Client: The target is D-sedoheptulose 7-phosphate isomerase from Amycolatopsis, and the sequence may be one domain of it: MTSTMPDIARGHIATLMDTLAALRGQSGRIERWGRLLAERLGSGSRLLAAGAGESAADAEHLTAELIALDRGDRNPLSAIALRTTGPDLAGFGYSEKDGEDALARQVTAHARARDVVVLLSPSGRDHTLVLAARAAHRSGATTLAFTGHCPNQLANAVEDAVCLPGTTASVQESMLAAVNLLYEAVELAAPAFEGMPVSRAVE
The starting design is a 78-residue minibinder: MPVNLTPEQKREIRRLLRKADAADDRDEALDYEEEIAAVFESNESFTDSRFYLTLVLAAHAFRRGKFGGRFLRRLGLS

Predicted complex (target, then binder):
Amino acid sequence: MTSTMPDIARGHIATLMDTLAALRGQSGRIERWGRLLAERLGSGSRLLAAGAGESAADAEHLTAELIALDRGDRNPLSAIALRTTGPDLAGFGYSEKDGEDALARQVTAHARARDVVVLLSPSGRDHTLVLAARAAHRSGATTLAFTGHCPNQLANAVEDAVCLPGTTASVQESMLAAVNLLYEAVELAAPAFEGMPVSRAVE
Amino acid sequence: MPVNLTPEQKREIRRLLRKADAADDRDEALDYEEEIAAVFESNESFTDSRFYLTLVLAAHAFRRGKFGGRFLRRLGLS
Repeated sequence: MTSTMPDIARGHIATLMDTLAALRGQSGRIERWGRLLAERLGSGSRLLAAGAGESAADAEHLTAELIALDRGDRNPLSAIALRTTGPDLAGFGYSEKDGEDALARQVTAHARARDVVVLLSPSGRDHTLVLAARAAHRSGATTLAFTGHCPNQLANAVEDAVCLPGTTASVQESMLAAVNLLYEAVELAAPAFEGMPVSRAVE
Repeated sequence: MPVNLTPEQKREIRRLLRKADAADDRDEALDYEEEIAAVFESNESFTDSRFYLTLVLAAHAFRRGKFGGRFLRRLGLS
């Protein structure tokens, strides 16, 4: 079999476009999140991001873009992608329940008051992320989620959520667009929280 | 390279995006969106192509909004 991938079904493209249109409808909320992040990160707080399954790569993308944002002579923004699972300790007698709270332990260890935690769960039913959201709240961090149809367990556990319609697959695929929008919102908001822009030396 | 679109492929995607934007109904827009997907499906690095296809389709979805200017720039399509 030499085919790399079969044709993408028309029905899936239609669903994905509906999901992306719904994401566009959330632009005001994402703009508000961008201003929040620009304010918090610009004043020394940090972003902690985590995603379920394939969304872990989208969390890594978001944090990498924020660190790479050109701020002239100022320090990079602090953004950290956390693993949704801790070290595999099954061989040392750990139970499945211990694995469920591994991300929450990382959040407890790292999150501080005024930090922001962004969680990505297309299904909204990832108990590991729900526990992480609760840990973030106890640490005084603001909790935000990109997720699927609401209501769902994760959306109920965070302070604010973007809820996207569609299949779990179309929501998962939209996560890359969602984090790019959030990054763009931070980039656009950042000058307002940095004072005068750092001008280039004469040239 | 995962998103090494040829100049011809880039021109075709830009053409299809304009056609999708001008489409009179949903089915016509979907016809063009399927053609965009076909450009990415012919790429040997198809795994990465799904991510970039999503960014192109997002650019189409966001063309009338405040955000989304970065989607096409990341692909060299702006």

Consultant: Every structure, contact and verdict here is a structure prediction model's view of the interface, not a lab measurement.

Client: The first step is a single mutation, E34->R, on helix 2 of the binder. E34 forms a salt bridge with the target's R10 and also touches the target's I13. Is E34->R an upgrade over the starting design for binding?

Consultant: No, it's predicted to be a large downgrade, so the starting design stays the current lead. R34 still rests against the target's R10, but two positive charges now face each other where there was an attraction. That swap probably accounts for some of the loss. The binder's H60 also loses its contact with the target's M17.

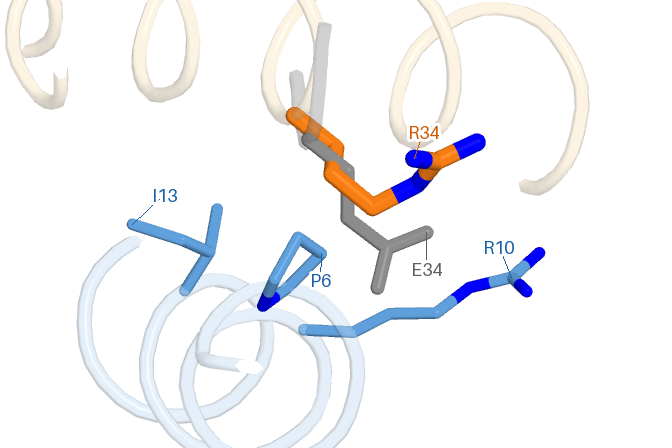
Close-up of E34->R, with the old side chain in gray, the new one in orange and target residues P6, R10 and I13 in blue. These views use one predicted model apiece and draw its polar contacts as dashes; the description keeps to bonds found in a majority of the models.

Client: The next step is T54->I on helix 3. T54 has only slight contact with the target's L16, L20 and E173. Does T54->I reduce how well the binder holds onto the target?

Consultant: No, the predicted hold becomes plainly firmer, and I54 is carried forward in the new current lead. I54 sits firmly against the target's E173 and L176. Isoleucine is larger and greasier than threonine, which likely suits a spot beside a leucine.

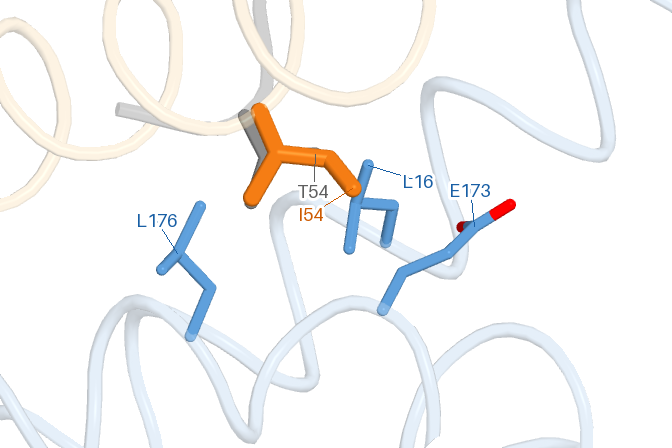
Close-up of T54->I with target residues L16, E173 and L176.

Client: Now E34->R returns, joined by F51->K on helix 3. In the current lead, E34 has its salt bridge with the target's R10 and touches M5 and I13, while F51 lies against the target's L176. Is E34->R/F51->K a gain-of-affinity pair?

Consultant: Yes, predicted affinity plainly improves, and both mutations enter the current lead. R34 keeps the contacts with M5, R10 and I13 but again faces R10 with like charge, and K51 still touches L176. The contacts don't explain the gain. The earlier E34->R step had neither I54 nor K51 beside it, and F51->K is never tried alone, so the credit can't be divided.

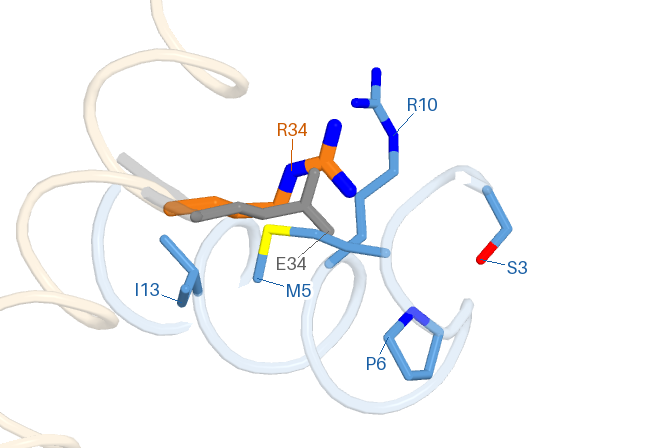
Close-up of E34->R with target residues S3, M5, P6, R10 and I13.

Client: The next step shortens two leucines, L30->V/L57->V. L30, on helix 2, touches the target's R10, I13 and A14; L57, on helix 3, touches the target's M17. Is the pair an upgrade over the current lead for binding?

Consultant: No, it's a large predicted downgrade, and the current lead stands. The model no longer places the binder with any confidence, so there are no new contacts to read. Valine is smaller than leucine, and the lost bulk may matter at one position or both; this step can't say which.

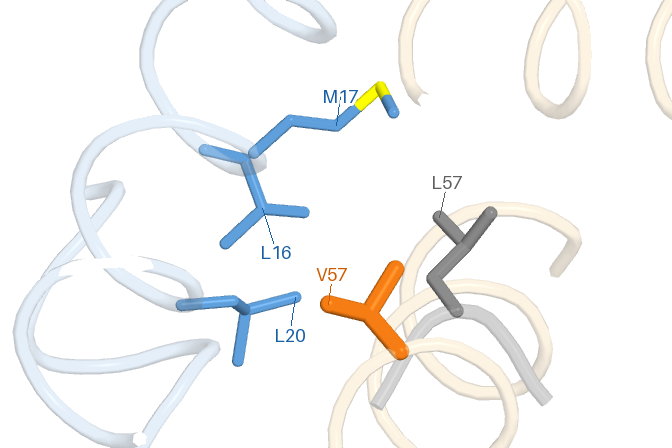
Close-up of L57->V with target residues L16, M17 and L20.

Client: What if L57->V comes with A61->V, one turn further along helix 3? L57 touches the target's M17. A61 touches the target's L20, and its backbone hydrogen-bonds to R24. Does the pair reduce how well the binder holds onto the target?

Consultant: Yes, the predicted hold is greatly reduced, so neither mutation is kept. That is despite more contacts: V57 reaches L16, M17 and L20, while V61 touches M17, L20, A21 and R24 and keeps the backbone hydrogen bond. Elsewhere, the binder's E33 lets go of M17 and its L55 lets go of N180. The added contacts evidently don't make up for something the model dislikes, and the list doesn't show what that is.

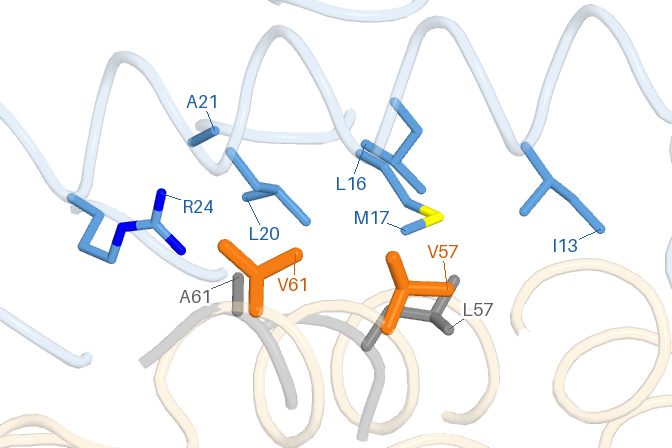
Close-up of A61->V and L57->V with target residues I13, L16, M17, L20, A21 and R24.

Client: Next is I54->L/A61->Q, both on helix 3. I54 touches the target's E173, and A61 has its contact with L20 and its backbone hydrogen bond to R24. Is this a gain-of-affinity pair?

Consultant: No, it's predicted to reduce affinity, and the current lead is unchanged. L54 gains contacts with L16, L20 and L176. Q61's side chain hydrogen-bonds to the backbone of M17, but the backbone bond to R24 is gone. That lost bond may contribute, though the two mutations can't be separated.

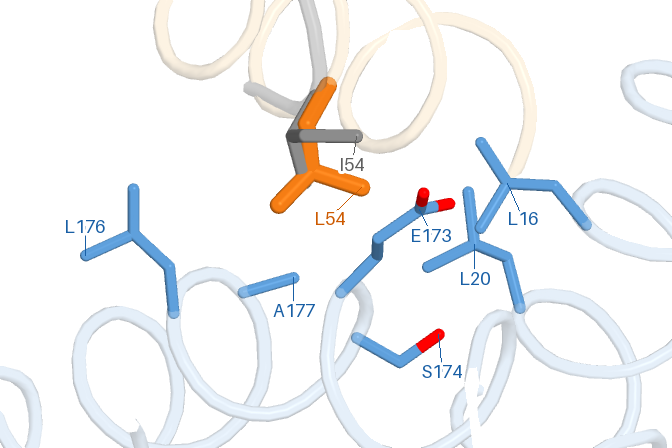
Close-up of I54->L with target residues L16, L20, E173, S174, L176 and A177.

Client: Then take L57->V by itself, with L57 touching the target's M17 as before. Is it an upgrade over the current lead for binding?

Consultant: No, it's a large predicted downgrade, and L57 stays. The model loses confidence in how the binder docks, so V57 has no contacts worth describing. With nothing else changed, the loss belongs to this mutation. Valine's smaller side chain probably fills the space beside M17 less well.

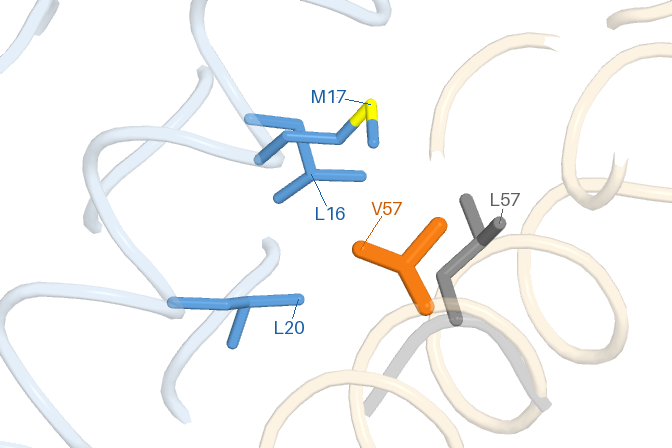
Close-up of L57->V on its own, with target residues L16, M17 and L20.

Client: L57->V also comes paired with L75->I, on helix 4. L75 has no steady contact with the target. Does this pair reduce how well the binder holds onto it?

Consultant: Yes, the predicted hold drops sharply, and the current lead remains. Again the model offers no docking it trusts. V57 alone already does this, so it is likely enough to explain the result; I75 shows no sign of rescuing it.

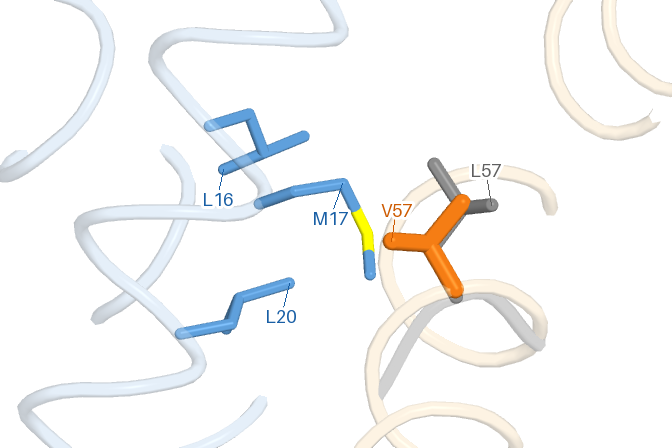
Close-up of L57->V from the pair with L75->I, with target residues L16, M17 and L20.

Client: Back on helix 2, the next step is L30->Y/D31->V. L30 touches the target's R10, I13 and A14, and D31 forms a salt bridge with R10. Is this a gain-of-affinity pair?

Consultant: No, it's predicted to reduce affinity by a wide margin, so both old residues stay. Y30 keeps all three contacts, and its side chain adds a hydrogen bond to the backbone of R10. V31 has no steady contact. Valine carries no charge to pair with R10, a likely part of the loss, though Y30 can't be cleared.

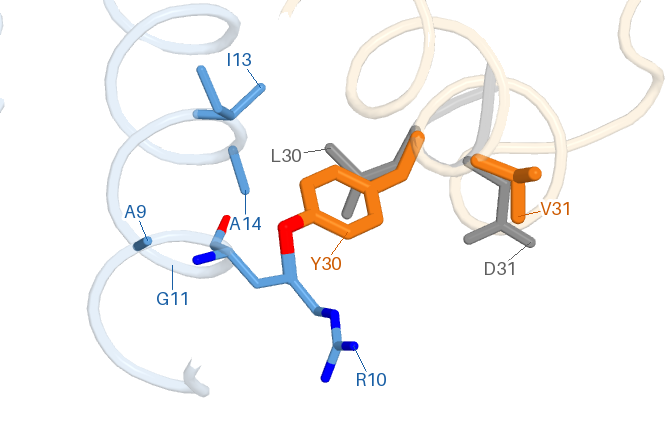
Close-up of L30->Y and D31->V with target residues A9, R10, G11, I13 and A14.

Client: Now M1->K/L55->W. M1, in the loop at the start of the chain, touches the target's H61; L55, on helix 3, touches the target's L176 and N180. Is the pair an upgrade over the current lead for binding?

Consultant: No, it's a predicted downgrade, and the current lead holds. W55 touches the same two residues as L55, while K1 loses H61. The lost contact may count, but so may tryptophan's extra bulk, and nothing here separates them.

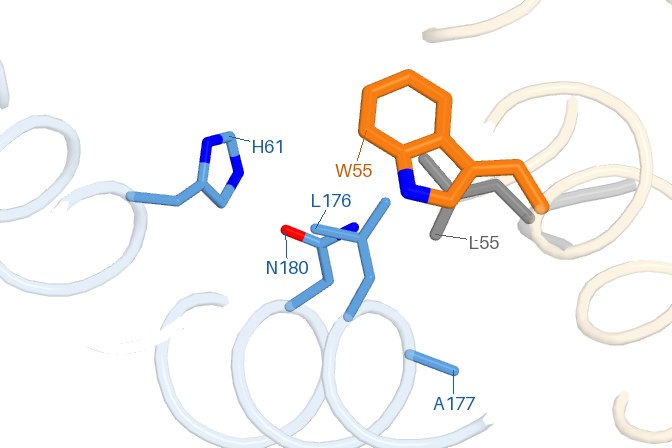
Close-up of L55->W with target residues H61, L176, A177 and N180.

Client: A61->V can also be tried alone. A61 touches the target's L20, with its backbone hydrogen-bonded to R24. Does A61->V reduce how well the binder holds onto the target?

Consultant: Yes, the predicted hold is reduced, and A61 is retained. V61 keeps the backbone hydrogen bond and adds contacts with M17 and R24, so the contact list alone would suggest the opposite. One possible reading is that there is little room for a larger side chain.

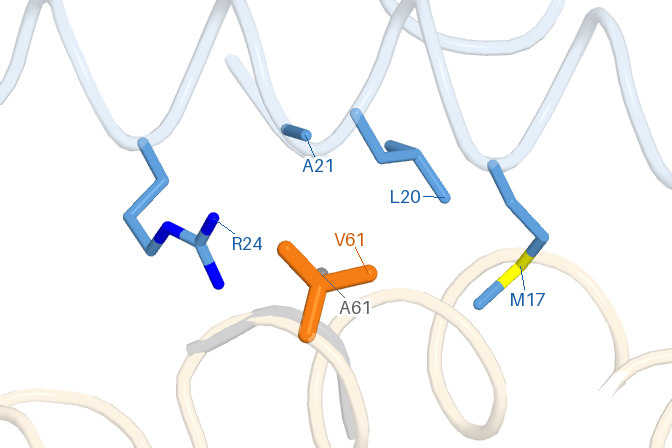
Close-up of A61->V with target residues M17, L20, A21 and R24.

Client: The next step is L57->M/R74->S. L57 touches the target's M17. R74, on helix 4, forms salt bridges with E65 and E184, hydrogen-bonds to N180 and touches Y183. Is this a gain-of-affinity pair?

Consultant: No, it's predicted to reduce affinity, and the current lead stands. M57 touches both L16 and M17, but S74 has no steady contact. Serine is short and uncharged, so losing the salt bridges probably hurts. The binder's R70 picks up E65 but gives up its salt bridge with E184. How much M57 matters is unclear.

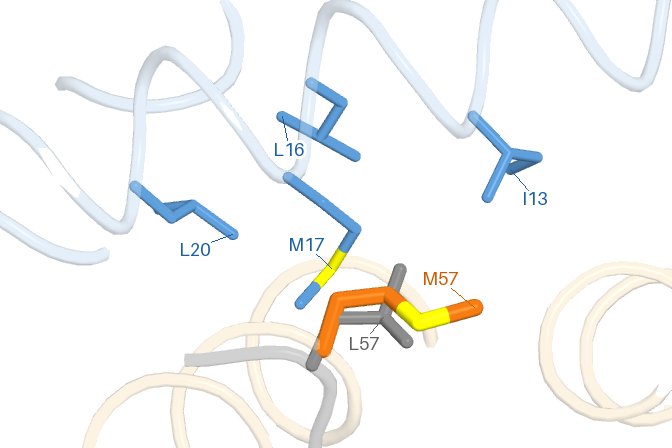
Close-up of L57->M with target residues I13, L16, M17 and L20.

Client: Two more arginines change in R26->M/R70->I. R26, on helix 2, forms a salt bridge with the target's D18, and its side chain hydrogen-bonds to the backbone of A14. R70, on helix 4, forms salt bridges with E184 and E187 and touches L188. Is the pair an upgrade over the current lead for binding?

Consultant: No, it's a predicted downgrade, so both arginines stay. M26 has no steady contact, and I70 keeps only a touch on E184. Neither new side chain is charged, so the salt bridges to acidic target residues vanish, a likely cause that the two positions share in unknown proportion.

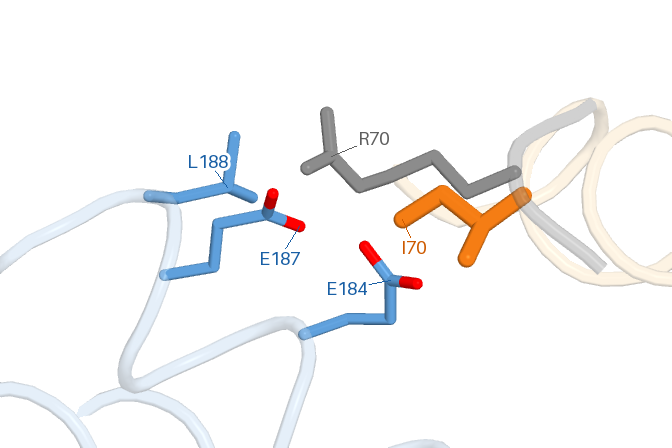
Close-up of R70->I with target residues E184, E187 and L188.

Client: What about R26 alone, as R26->S? It would give up the salt bridge with D18 and the hydrogen bond to A14's backbone. Does it reduce how well the binder holds onto the target?

Consultant: Yes, the predicted hold is greatly reduced, and R26 remains. S26 makes no steady contact, and the damage spreads: the binder's D27 and D31 both lose their salt bridges with R10, and L30 loses its touch on R10. Serine is too small and has no charge to replace arginine's role, which probably explains much of it.

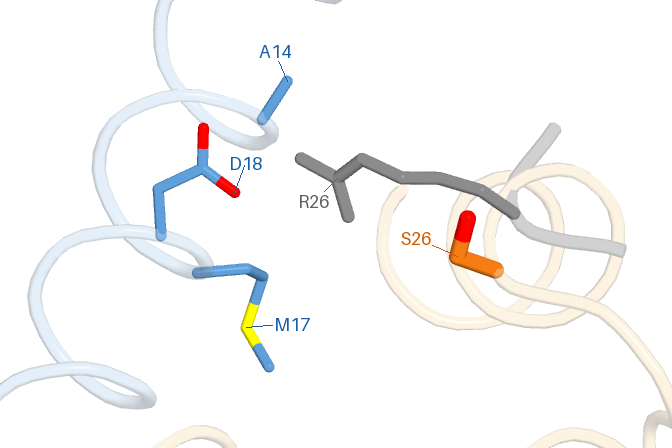
Close-up of R26->S with target residues A14, M17 and D18.

Client: Position 57 comes up again with L57->E, where L57 touches the target's M17. Is it a gain-of-affinity mutation?

Consultant: No, it's predicted to reduce affinity by a large margin, and L57 is kept. The model has no docked arrangement it trusts. A negative charge is likely a poor fit beside nonpolar M17.

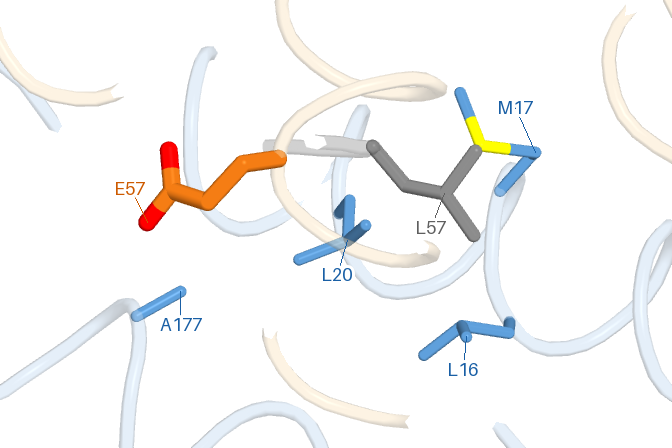
Close-up of L57->E, laid onto the earlier design's pose, with target residues L16, M17, L20 and A177.

Client: On helix 4, consider F67->W/F71->W. F67 touches the target's E31, L181, E184 and L188; F71 touches N180 and L181. Is the pair an upgrade over the current lead for binding?

Consultant: No, it's a predicted sideways move, so the current lead stays as it is. W67 keeps those contacts, adds A185 and hydrogen-bonds to E31. W71 keeps L181, loses N180 and hydrogen-bonds to E184. Meanwhile the binder's L55, K66 and R70 each lose a contact. Gains and losses may roughly cancel, as one large aromatic replaces another.

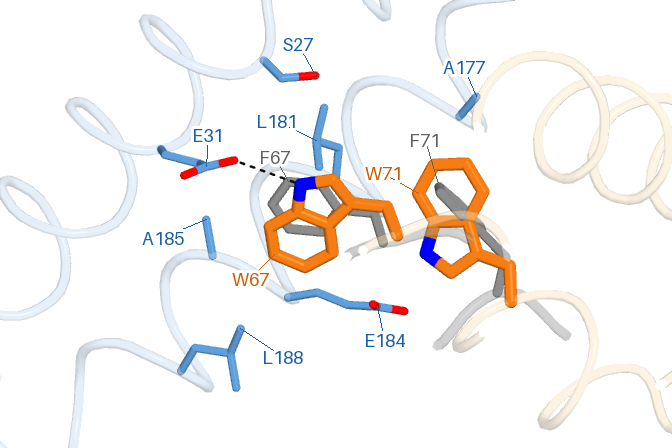
Close-up of F67->W and F71->W with target residues S27, E31, A177, L181, E184, A185 and L188.

Client: And A61->I, with A61 touching the target's L20 and its backbone bonded to R24? Does it reduce how well the binder holds onto the target?

Consultant: Yes, the predicted hold is reduced, and A61 stays. I61 keeps the backbone hydrogen bond and touches M17, L20, A21 and R24. As with valine, more contact comes with a worse prediction, which fits a limit on size here.

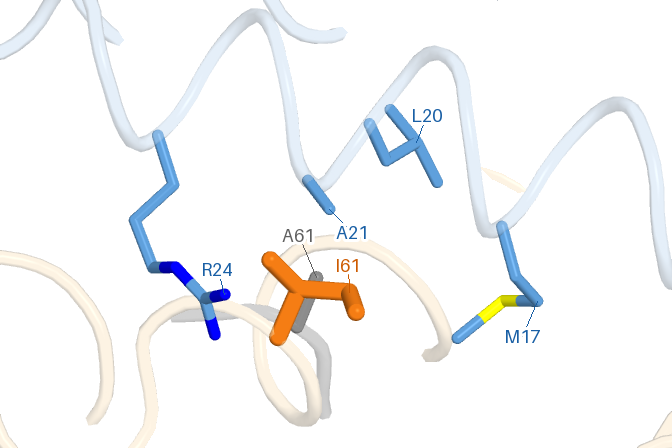
Close-up of A61->I with target residues M17, L20, A21 and R24.

Client: Which design is the overall best, then?

Consultant: It is the lead set by the third step, carrying T54->I, E34->R and F51->K, and it is predicted to be far better than the starting design.
The best design's sequence: MPVNLTPEQKREIRRLLRKADAADDRDEALDYEREIAAVFESNESFTDSRKYLILVLAAHAFRRGKFGGRFLRRLGLS

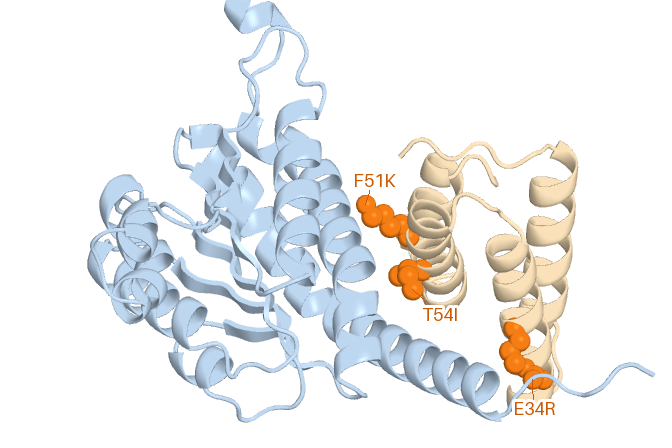
The whole final complex, with the target in pale blue, the binder in pale orange and the side chains that differ from the start as orange spheres.

Client: What does this target want from a binder?

Consultant: The predictions favor a greasy center ringed by matched charges. On helix 3, position 57 wants leucine beside M17: valine and glutamate each fail badly alone, while methionine is only tested alongside R74->S. Position 61 wants alanine, since valine and isoleucine both do worse despite extra contacts. Position 54 favors isoleucine over threonine; leucine there remains unresolved. On helix 4, positions 67 and 71 want large aromatics, with phenylalanine and tryptophan about equal as a pair.

For charge, position 26 wants arginine to meet D18 and the backbone of A14. Arginines at 70 and 74 face the target's acidic E65, E184 and E187, and replacing either with an uncharged residue goes badly, though always in company. Aspartate at 31 suits R10, with the same caution. Position 34 is the exception to simple charge matching: arginine fails alone in the starting design but belongs to the best one alongside K51 and I54, for reasons the contacts don't reveal. What the predictions advise against is trimming or charging L57, enlarging A61, removing R26, and judging a mutation by its number of contacts alone.